# Fitting a minibinder to a DUF3243 protein

A phenylalanine on one helix is the landmark of this site on a DUF3243 domain-containing protein from Clostridia. A tyrosine lies one turn along, and a neighbouring helix offers a stretch of alanines, threonines and aliphatic side chains.

Target sequence: MDIRTFDQWIDTLSTALDTAEKIGLSHAQIENSAKVFGDYLAANVVPDAPENKVLKALWEHGSEQERQSLASMMVKMVRSYKKNKVL

Starting binder, 72 residues: SRRERLIAAVIGVALLLVYNGDDHLEEILRIAGLSPDSPEFKRIVSAHAKNGMAAAFETAVQILKEEYAREN

In silico complex, binder last:
């Protein structure tokens, strides 16, 4: 299993989250931005990685509330992964 | 506000980077609220052209840090 691709995926999102939090954005503001871009990406970009294909399919079949919840879960996952990498 | 647009740009470029959506950089920046005439839009697009999407992301983060430092 090649986890380096997933690590790069997590590292990028973690950097964006850390930056937004340091500037004082609320979790709700971060999640709302992620939803706006998620809508654009699902409509306009063809994913080439299996994890992104799953994410696109979930997004496309979700209600507005389910999309919001997915963005929230992604934020939580990214934070949890970062903490688990630090011993 | 300018902070909100810059943060949105950072989030949008990060998502493009992980989603491999290089062809969509200018659209994402416009969705974030950056004018194509703005210096921040031009810096990010130039960084992508020179050094790829990861450089564009780093540039967006740097611009946001500069904005935050100016206010404090």
């Amino acid at each position: 299993m090649d986890i380096r691709t997933f690590d790069q995926w997590i590292d990028t999102l973690s950097t964006a989250l850390d930056t937004a939090e340091k500037i004082g954005l609320s979790h709700a503001q971060i999640e709302n931005s992620a939803k706006v871009f998620g809508d654009y990406l699902a409509a306009n970009v063809v994913p080439d990685a299996p994890e992104n294909k799953v994410l696109k399919a979930l997004w496309e079949h979700g209600s507005e509330q389910e999309r919001q919840s997915l963005a929230s879960m992604m934020v939580k996952m990214v934070r949890s992964y970062k903490k688990n990498k630090v011993l | 506000s300018r902070r909100e647009r810059l943060i949105a740009a950072v989030i949008g470029v990060a998502l493009l980077l992980v989603y491999n959506g290089d062809d969509h950089l200018e659209e994402i920046l416009r969705i974030a609220g950056l004018s194509p005439d703005s210096p921040e839009f031009k810096r990010i697009v130039s960084a992508h052209a020179k050094n790829g999407m990861a450089a564009a992301f780093e540039t967006a983060v740097q611009i946001l840090k500069e904005e935050y430092a100016r206010e404090n």

The phenylalanine and tyrosine are the target's F37 and Y40. The starting binder met the site with helices 1, 2 and 4 and the loop after helix 1. All structures and outcomes here were computed, so experiments might show something different. Each variant was made by mutating the running best, which at first was the starting binder, and was compared with it.

## 1. A32P and F57P

Binder A32, in helix 2, grazed target F37, while F57, in helix 4, rested on target T15 and A16. The A32P/F57P variant showed far poorer predicted binding.

No reliable bound arrangement emerged. Proline lacks the backbone NH that a helix needs for hydrogen bonding, so either mutation may have distorted the fold.

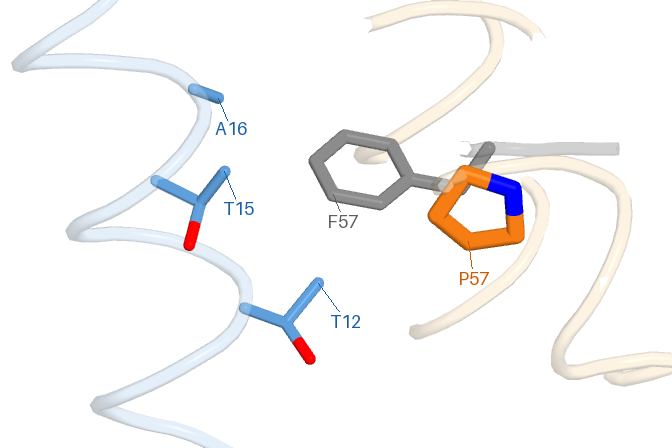
F57P, overlaid on the earlier design's pose, with the old side chain gray, the new one orange and target T12, T15 and A16 blue. In every panel, a dashed line is a polar contact in that particular model; the discussion ignores those that don't recur across predictions.

## 2. E27F and I31F

In binder helix 2, E27 lay against target Y40, and I31 against both F37 and Y40. The computed binding call for E27F with I31F was a loss.

The binder could not be placed with confidence. Two added rings may have crowded the target's aromatic pair, but there were no contacts to check this against.

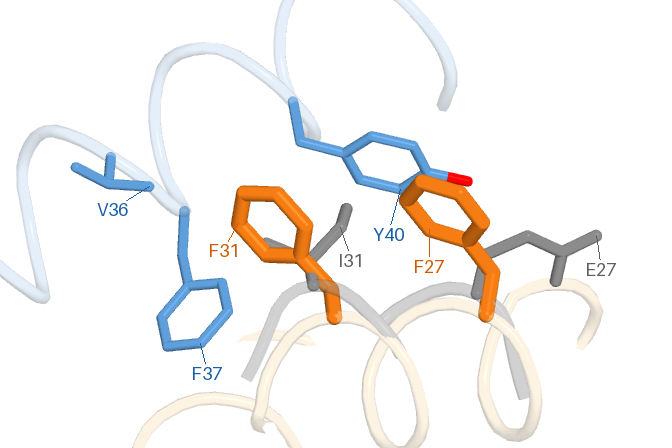
I31F and E27F beside target V36, F37 and Y40.

## 3. A14G and L15F

In binder helix 1, A14 brushed target T12 and A16, and L15 leaned on target F37. Together, A14G and L15F were predicted to leave the binder holding the target less tightly.

The complex was again uncertain. Glycine may have loosened the helix, or phenylalanine may have been too bulky for the leucine's space.

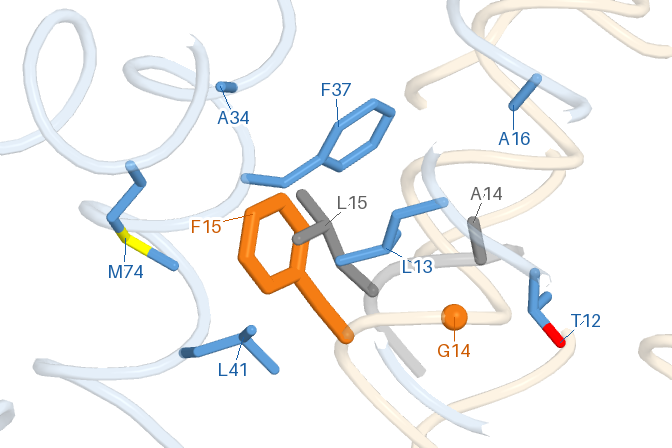
L15F and A14G with target T12, L13, A16, A34, F37, L41 and M74.

## 4. L17S

Binder L17, in helix 1, touched target T12. When L17S was introduced into the running best, predicted binding was left essentially unchanged.

Serine made no lasting contact with the target, which suggests that the leucine's contact was worth little. The starting binder remained the running best.

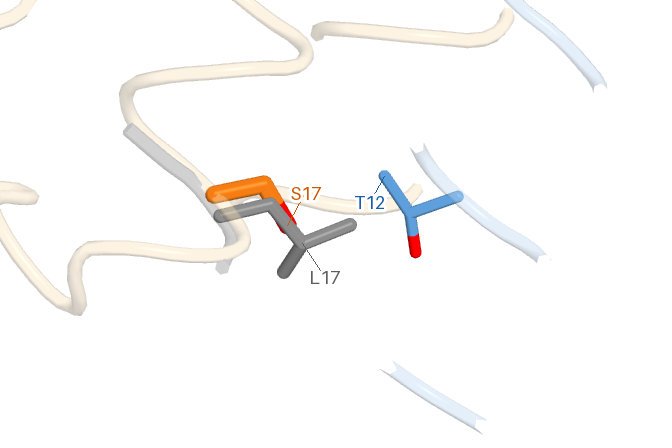
L17S near target T12.

## 5. I7G and E67I

Binder I7, in helix 1, pressed against target A20, I23 and L25, while E67, in helix 4, had no regular partner on the target. With I7G and E67I, predicted binding moved sharply upward, and this variant became the running best.

G7 only skimmed those three residues, and I67 stayed out of contact. Binder E4, V10 and I11 gained contacts with target L25, T19 and A20 respectively, though I11 lost target S33. Removing bulk plausibly let helix 1 settle closer, but the two mutations were not tested apart.

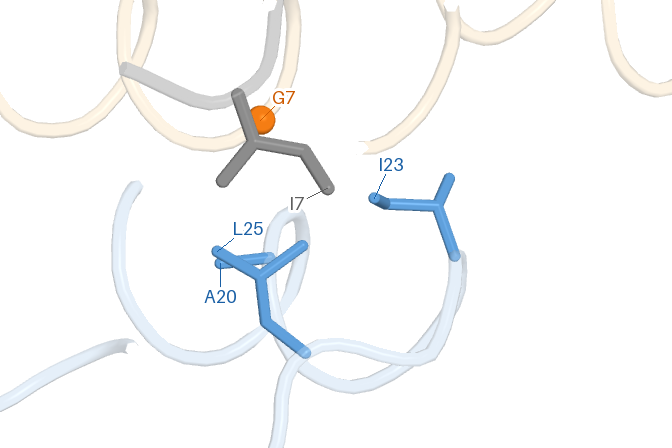
I7G facing target A20, I23 and L25.

## 6. E4Y and I28Y

Binder E4, in helix 1, touched target L25, and I28, in helix 2, sat against target F37 and Y40. The E4Y/I28Y variant showed poorer modelled binding.

Y4 reached target L25 and Q29. Y28 kept the isoleucine's partners, added target L41 and hydrogen-bonded to the F37 backbone. However, binder I11 and A32 lost their contacts with F37, so a larger ring may have won its own contacts at the expense of others.

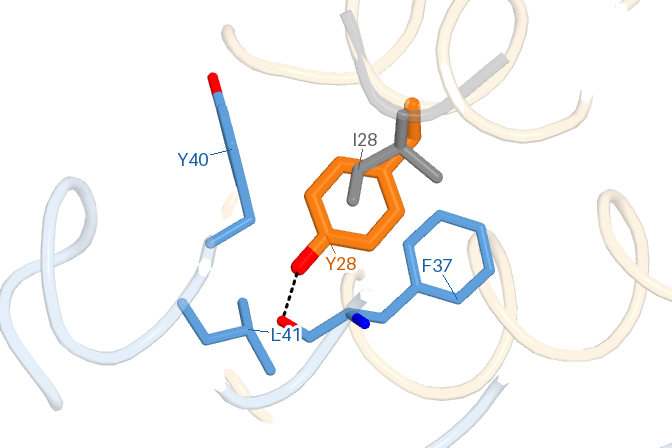
I28Y beside target F37, Y40 and L41.

## 7. E4M and L15P

Both positions lie in binder helix 1, where E4 met target L25 and L15 met target F37. The computed call for E4M with L15P was a large loss of binding.

M4 kept L25, while P15 touched target L41 instead of F37. Binder V10 lost target T19, and V18 lost target T12 and L13, despite some gains elsewhere. A proline kink would account for this spread of damage, although the pair does not isolate it.

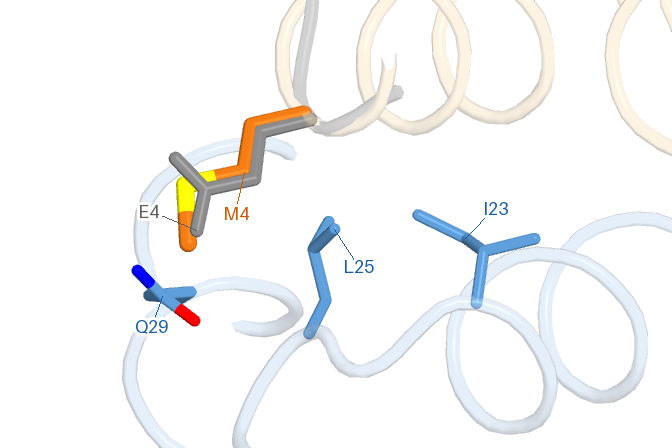
E4M near target I23, L25 and Q29.

## 8. Y19E and A32V

Binder Y19, at the end of helix 1, nestled among target L41, V45, P47 and N52, while A32 touched target F37. Y19E and A32V were expected to leave the binder less tightly bound.

E19 retained only N52, whereas V32 still met F37. The likelier cause was the exchange of a broad ring for a charged group on a largely nonpolar patch.

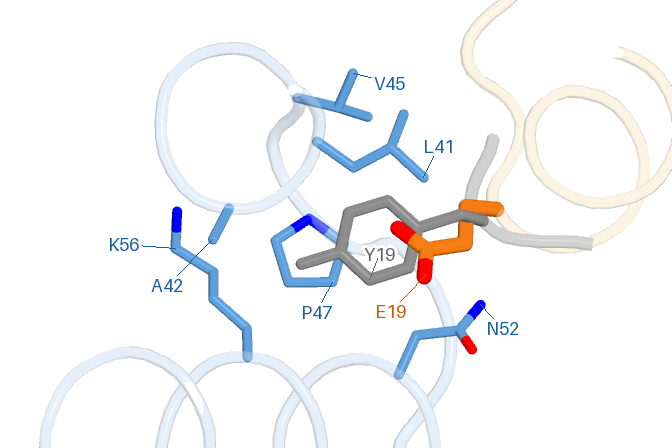
Y19E with target L41, A42, V45, P47, N52 and K56.

## 9. L64A and K65D

In binder helix 4, L64 lay on target T19 and I23, and K65 had no persistent target contact. When L64A and K65D were introduced, predicted binding improved, and both were carried forward.

A64 kept I23, and D65 formed a salt bridge with target K22. Binder L6 also gained target I23, and I11 regained target S33. Either the complementary charge or a closer fit around the smaller side chain could have helped.

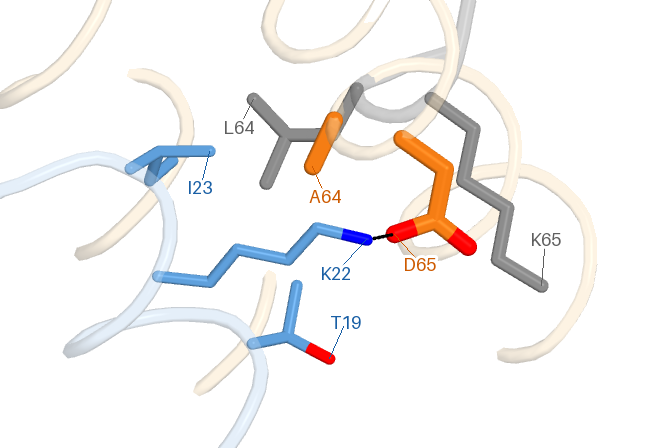
L64A and K65D opposite target T19, K22 and I23.

## 10. E27L and F57Y

Binder E27 rested on target Y40, and F57 covered target T12, T15 and A16. With E27L and F57Y, computed binding moved in neither direction, and the running best stood.

Both new residues kept those partners, and Y57 added hydrogen bonds to the backbone of T12 and A16. Such bonds may only repay the cost of taking polar groups out of water.

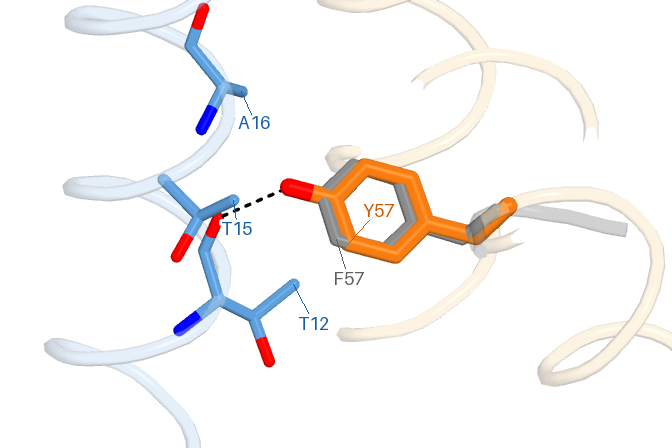
F57Y over target T12, T15 and A16.

## 11. I11T and F57I

Binder I11, midway along helix 1, contacted target A20, I30, S33 and F37, while F57 lay across target T12, T15 and A16. The I11T/F57I variant showed much poorer predicted binding.

T11 held only F37, and I57 scarcely reached T12. Isoleucine at position 11 had bridged two target helices, and the smaller, polar threonine probably filled that space badly. F57I may have contributed too.

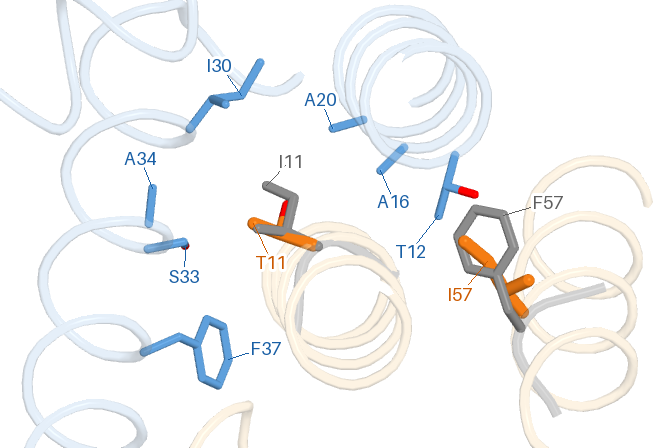
I11T and F57I with target T12, A16, A20, I30, S33, A34 and F37.

## 12. R3H and V18A

Near opposite ends of binder helix 1, R3 grazed target I23 and L25, while V18 touched target W9, T12 and L13 and made a backbone hydrogen bond to N52. The modelled binding call for R3H with V18A was no real change, and neither was kept.

H3 settled on I23, and A18 retained only W9. The contacts do not explain why losing so much cost so little, unless the mutations offset each other.

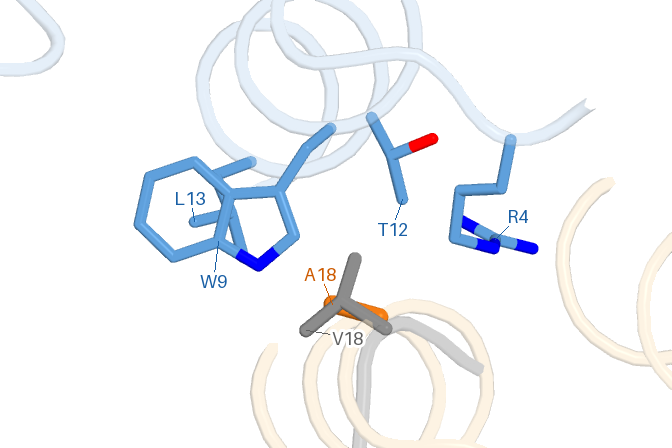
V18A near target R4, W9, T12 and L13.

## 13. D65K and Y68E

In binder helix 4, D65 paired with the charge of target K22, and Y68 lay against the same lysine. D65K and Y68E were predicted to leave the binder attached about as tightly, so the running best stayed.

The salt bridge vanished, E68 touched target I23, and binder R3 hydrogen-bonded to the I23 backbone. The bridge therefore looked dispensable, which points tentatively to L64A as the source of the gain in variant 9.

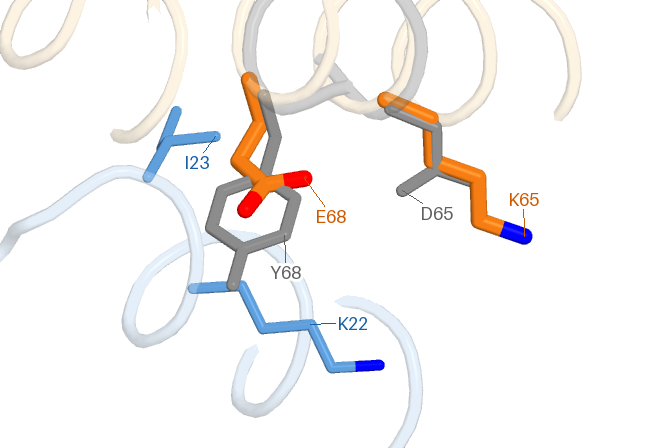
Y68E and D65K beside target K22 and I23.

## 14. H24W and F57D

Binder H24, in the loop after helix 1, touched target Y40, N44 and V45, hydrogen-bonding to Y40 and the N44 backbone. F57 still covered target T12, T15 and A16. When H24W and F57D were introduced, computed binding was essentially unchanged, and neither was retained.

W24 kept all three neighbours without the hydrogen bonds, and D57 only brushed T12. Unless tryptophan compensated, the ring at 57 mattered little, which makes I11T the stronger suspect in variant 11.

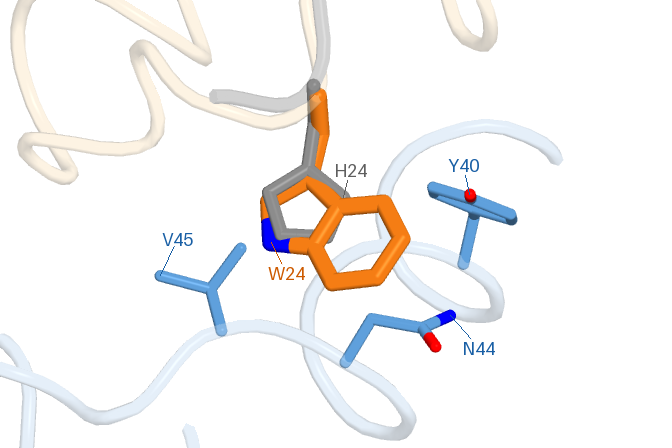
H24W against target Y40, N44 and V45.

## 15. I28Y

Binder I28, seated on target F37 and Y40, was now changed to tyrosine on its own. The predicted direction for binding was downward.

Y28 again added target L41 and a hydrogen bond to the F37 backbone, while binder A8 and I11 lost F37. The mutation was thus unfavourable even without E4Y, probably because its bulk disturbed the fit of helix 1 on that ring.

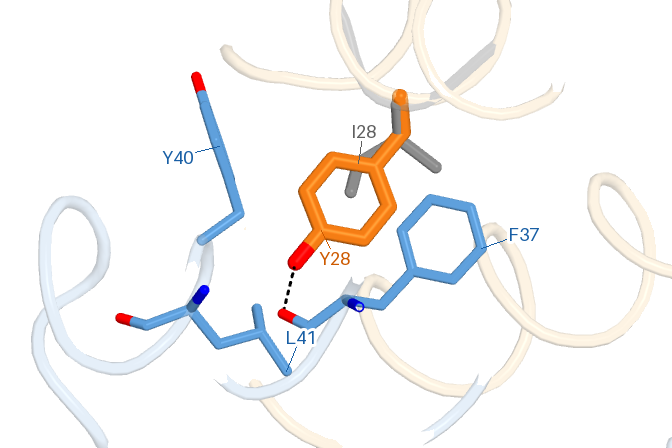
I28Y with target F37, Y40 and L41.

## 16. R3V and A32R

Binder R3 made glancing contact with target I23 and L25, as A32 did with target F37. The R3V/A32R variant showed about the same predicted binding and was set aside.

V3 met I23. R32 lay along target V36 and F37 and hydrogen-bonded to the target's N32, while binder I11 lost target S33. Both positions seem to lie at the rim, where varied side chains can fit.

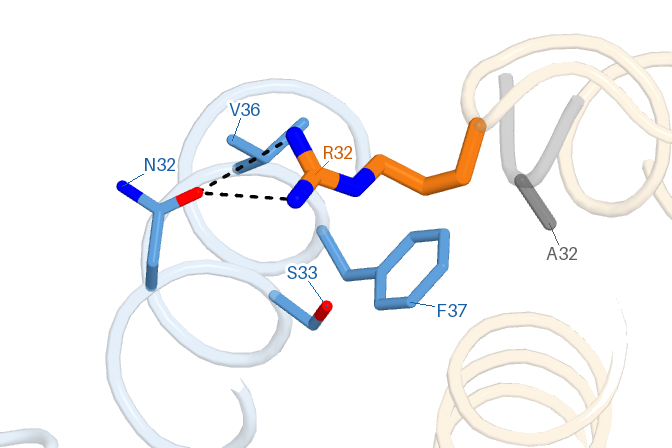
A32R beside target N32, S33, V36 and F37.

## 17. A8V and H24V

Binder A8, in helix 1, touched target F37, and H24 met target Y40, N44 and V45, with hydrogen bonds to the first two. The computed binding call for A8V with H24V was no appreciable change, leaving the running best in place.

V8 kept F37, and V24 kept Y40 and V45. As in variant 14, the histidine's hydrogen bonds appeared expendable where nonpolar contact remained.

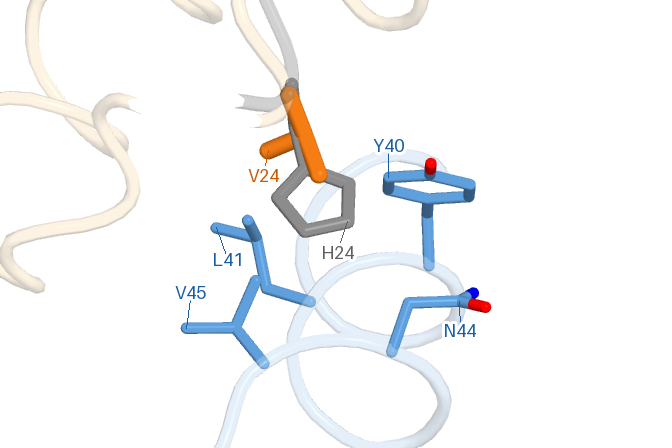
H24V near target Y40, L41, N44 and V45.

## 18. N20G

Binder N20, in the loop just after helix 1, hydrogen-bonded to target D48. N20G was predicted to leave the binder holding the target more tightly, and it joined the running best.

G20 gave up that bond and only skimmed target L41 and V45, and binder H24 lost its bond to the target's N44 backbone. In exchange, binder Y19 gained target K56 and a hydrogen bond to the V45 backbone, and I28 reached target L41. Glycine permits backbone angles often needed where helices end, which may have let nearby residues seat better.

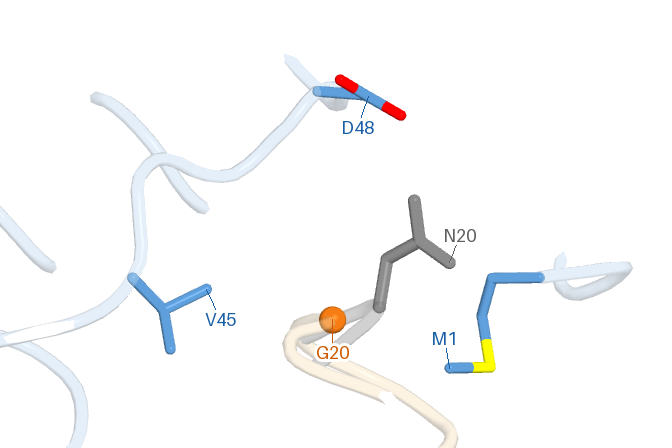
N20G with target M1, V45 and D48.

## 19. L17P

Binder L17, late in helix 1, still rested on target T12. When L17P was introduced, modelled binding weakened, and the mutation was dropped.

P17 grazed target W9 and N52. Binder V18 lost target T12, and Y19 shifted from target V45 toward G38 and A42. Since serine had been tolerated here, proline's effect on the backbone is a likelier cause than the missing leucine.

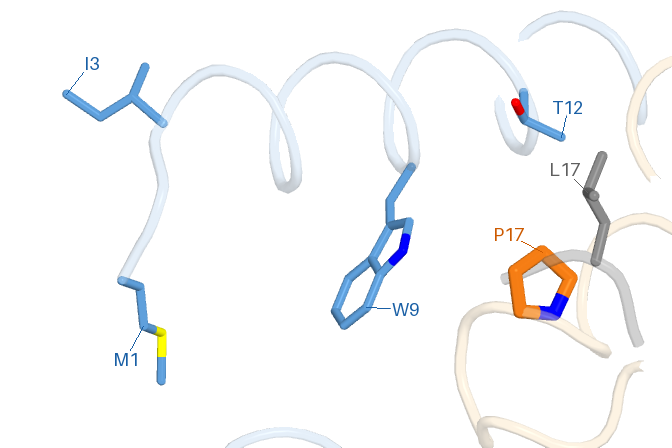
L17P with target M1, I3, W9 and T12.

## What the target wants

The best design overall was variant 18, which carried I7G, N20G, L64A, K65D and E67I. It was predicted to bind far better than the start, with a confidently modelled interface.

Final sequence: SRRERLGAAVIGVALLLVYGGDDHLEEILRIAGLSPDSPEFKRIVSAHAKNGMAAAFETAVQIADEIYAREN

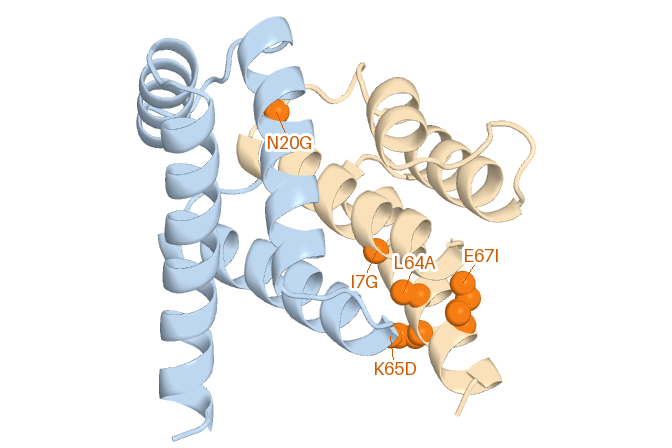
The whole final complex, with the target pale blue, the binder pale orange and the side chains that differ from the start as orange spheres.

The predictions favor an interface carried by medium-sized aliphatic side chains at binder positions 11, 15, 28 and 31, gathered around target F37 and Y40, together with tyrosine at 19 on the patch around target V45 and P47. Of these positions, only 28 was tested alone. They also favor glycine in the loop at 20 and, on the evidence of paired mutations, small residues at 7 and 64 opposite target I23.

Binder positions 3, 24 and 57 appeared more permissive, and extra hydrogen bonds or a salt bridge were no guarantee of better predicted binding. The changes to avoid are proline within the helices, tyrosine at 28 and, less certainly, other added rings near target F37 or smaller polar replacements at 11 and 19.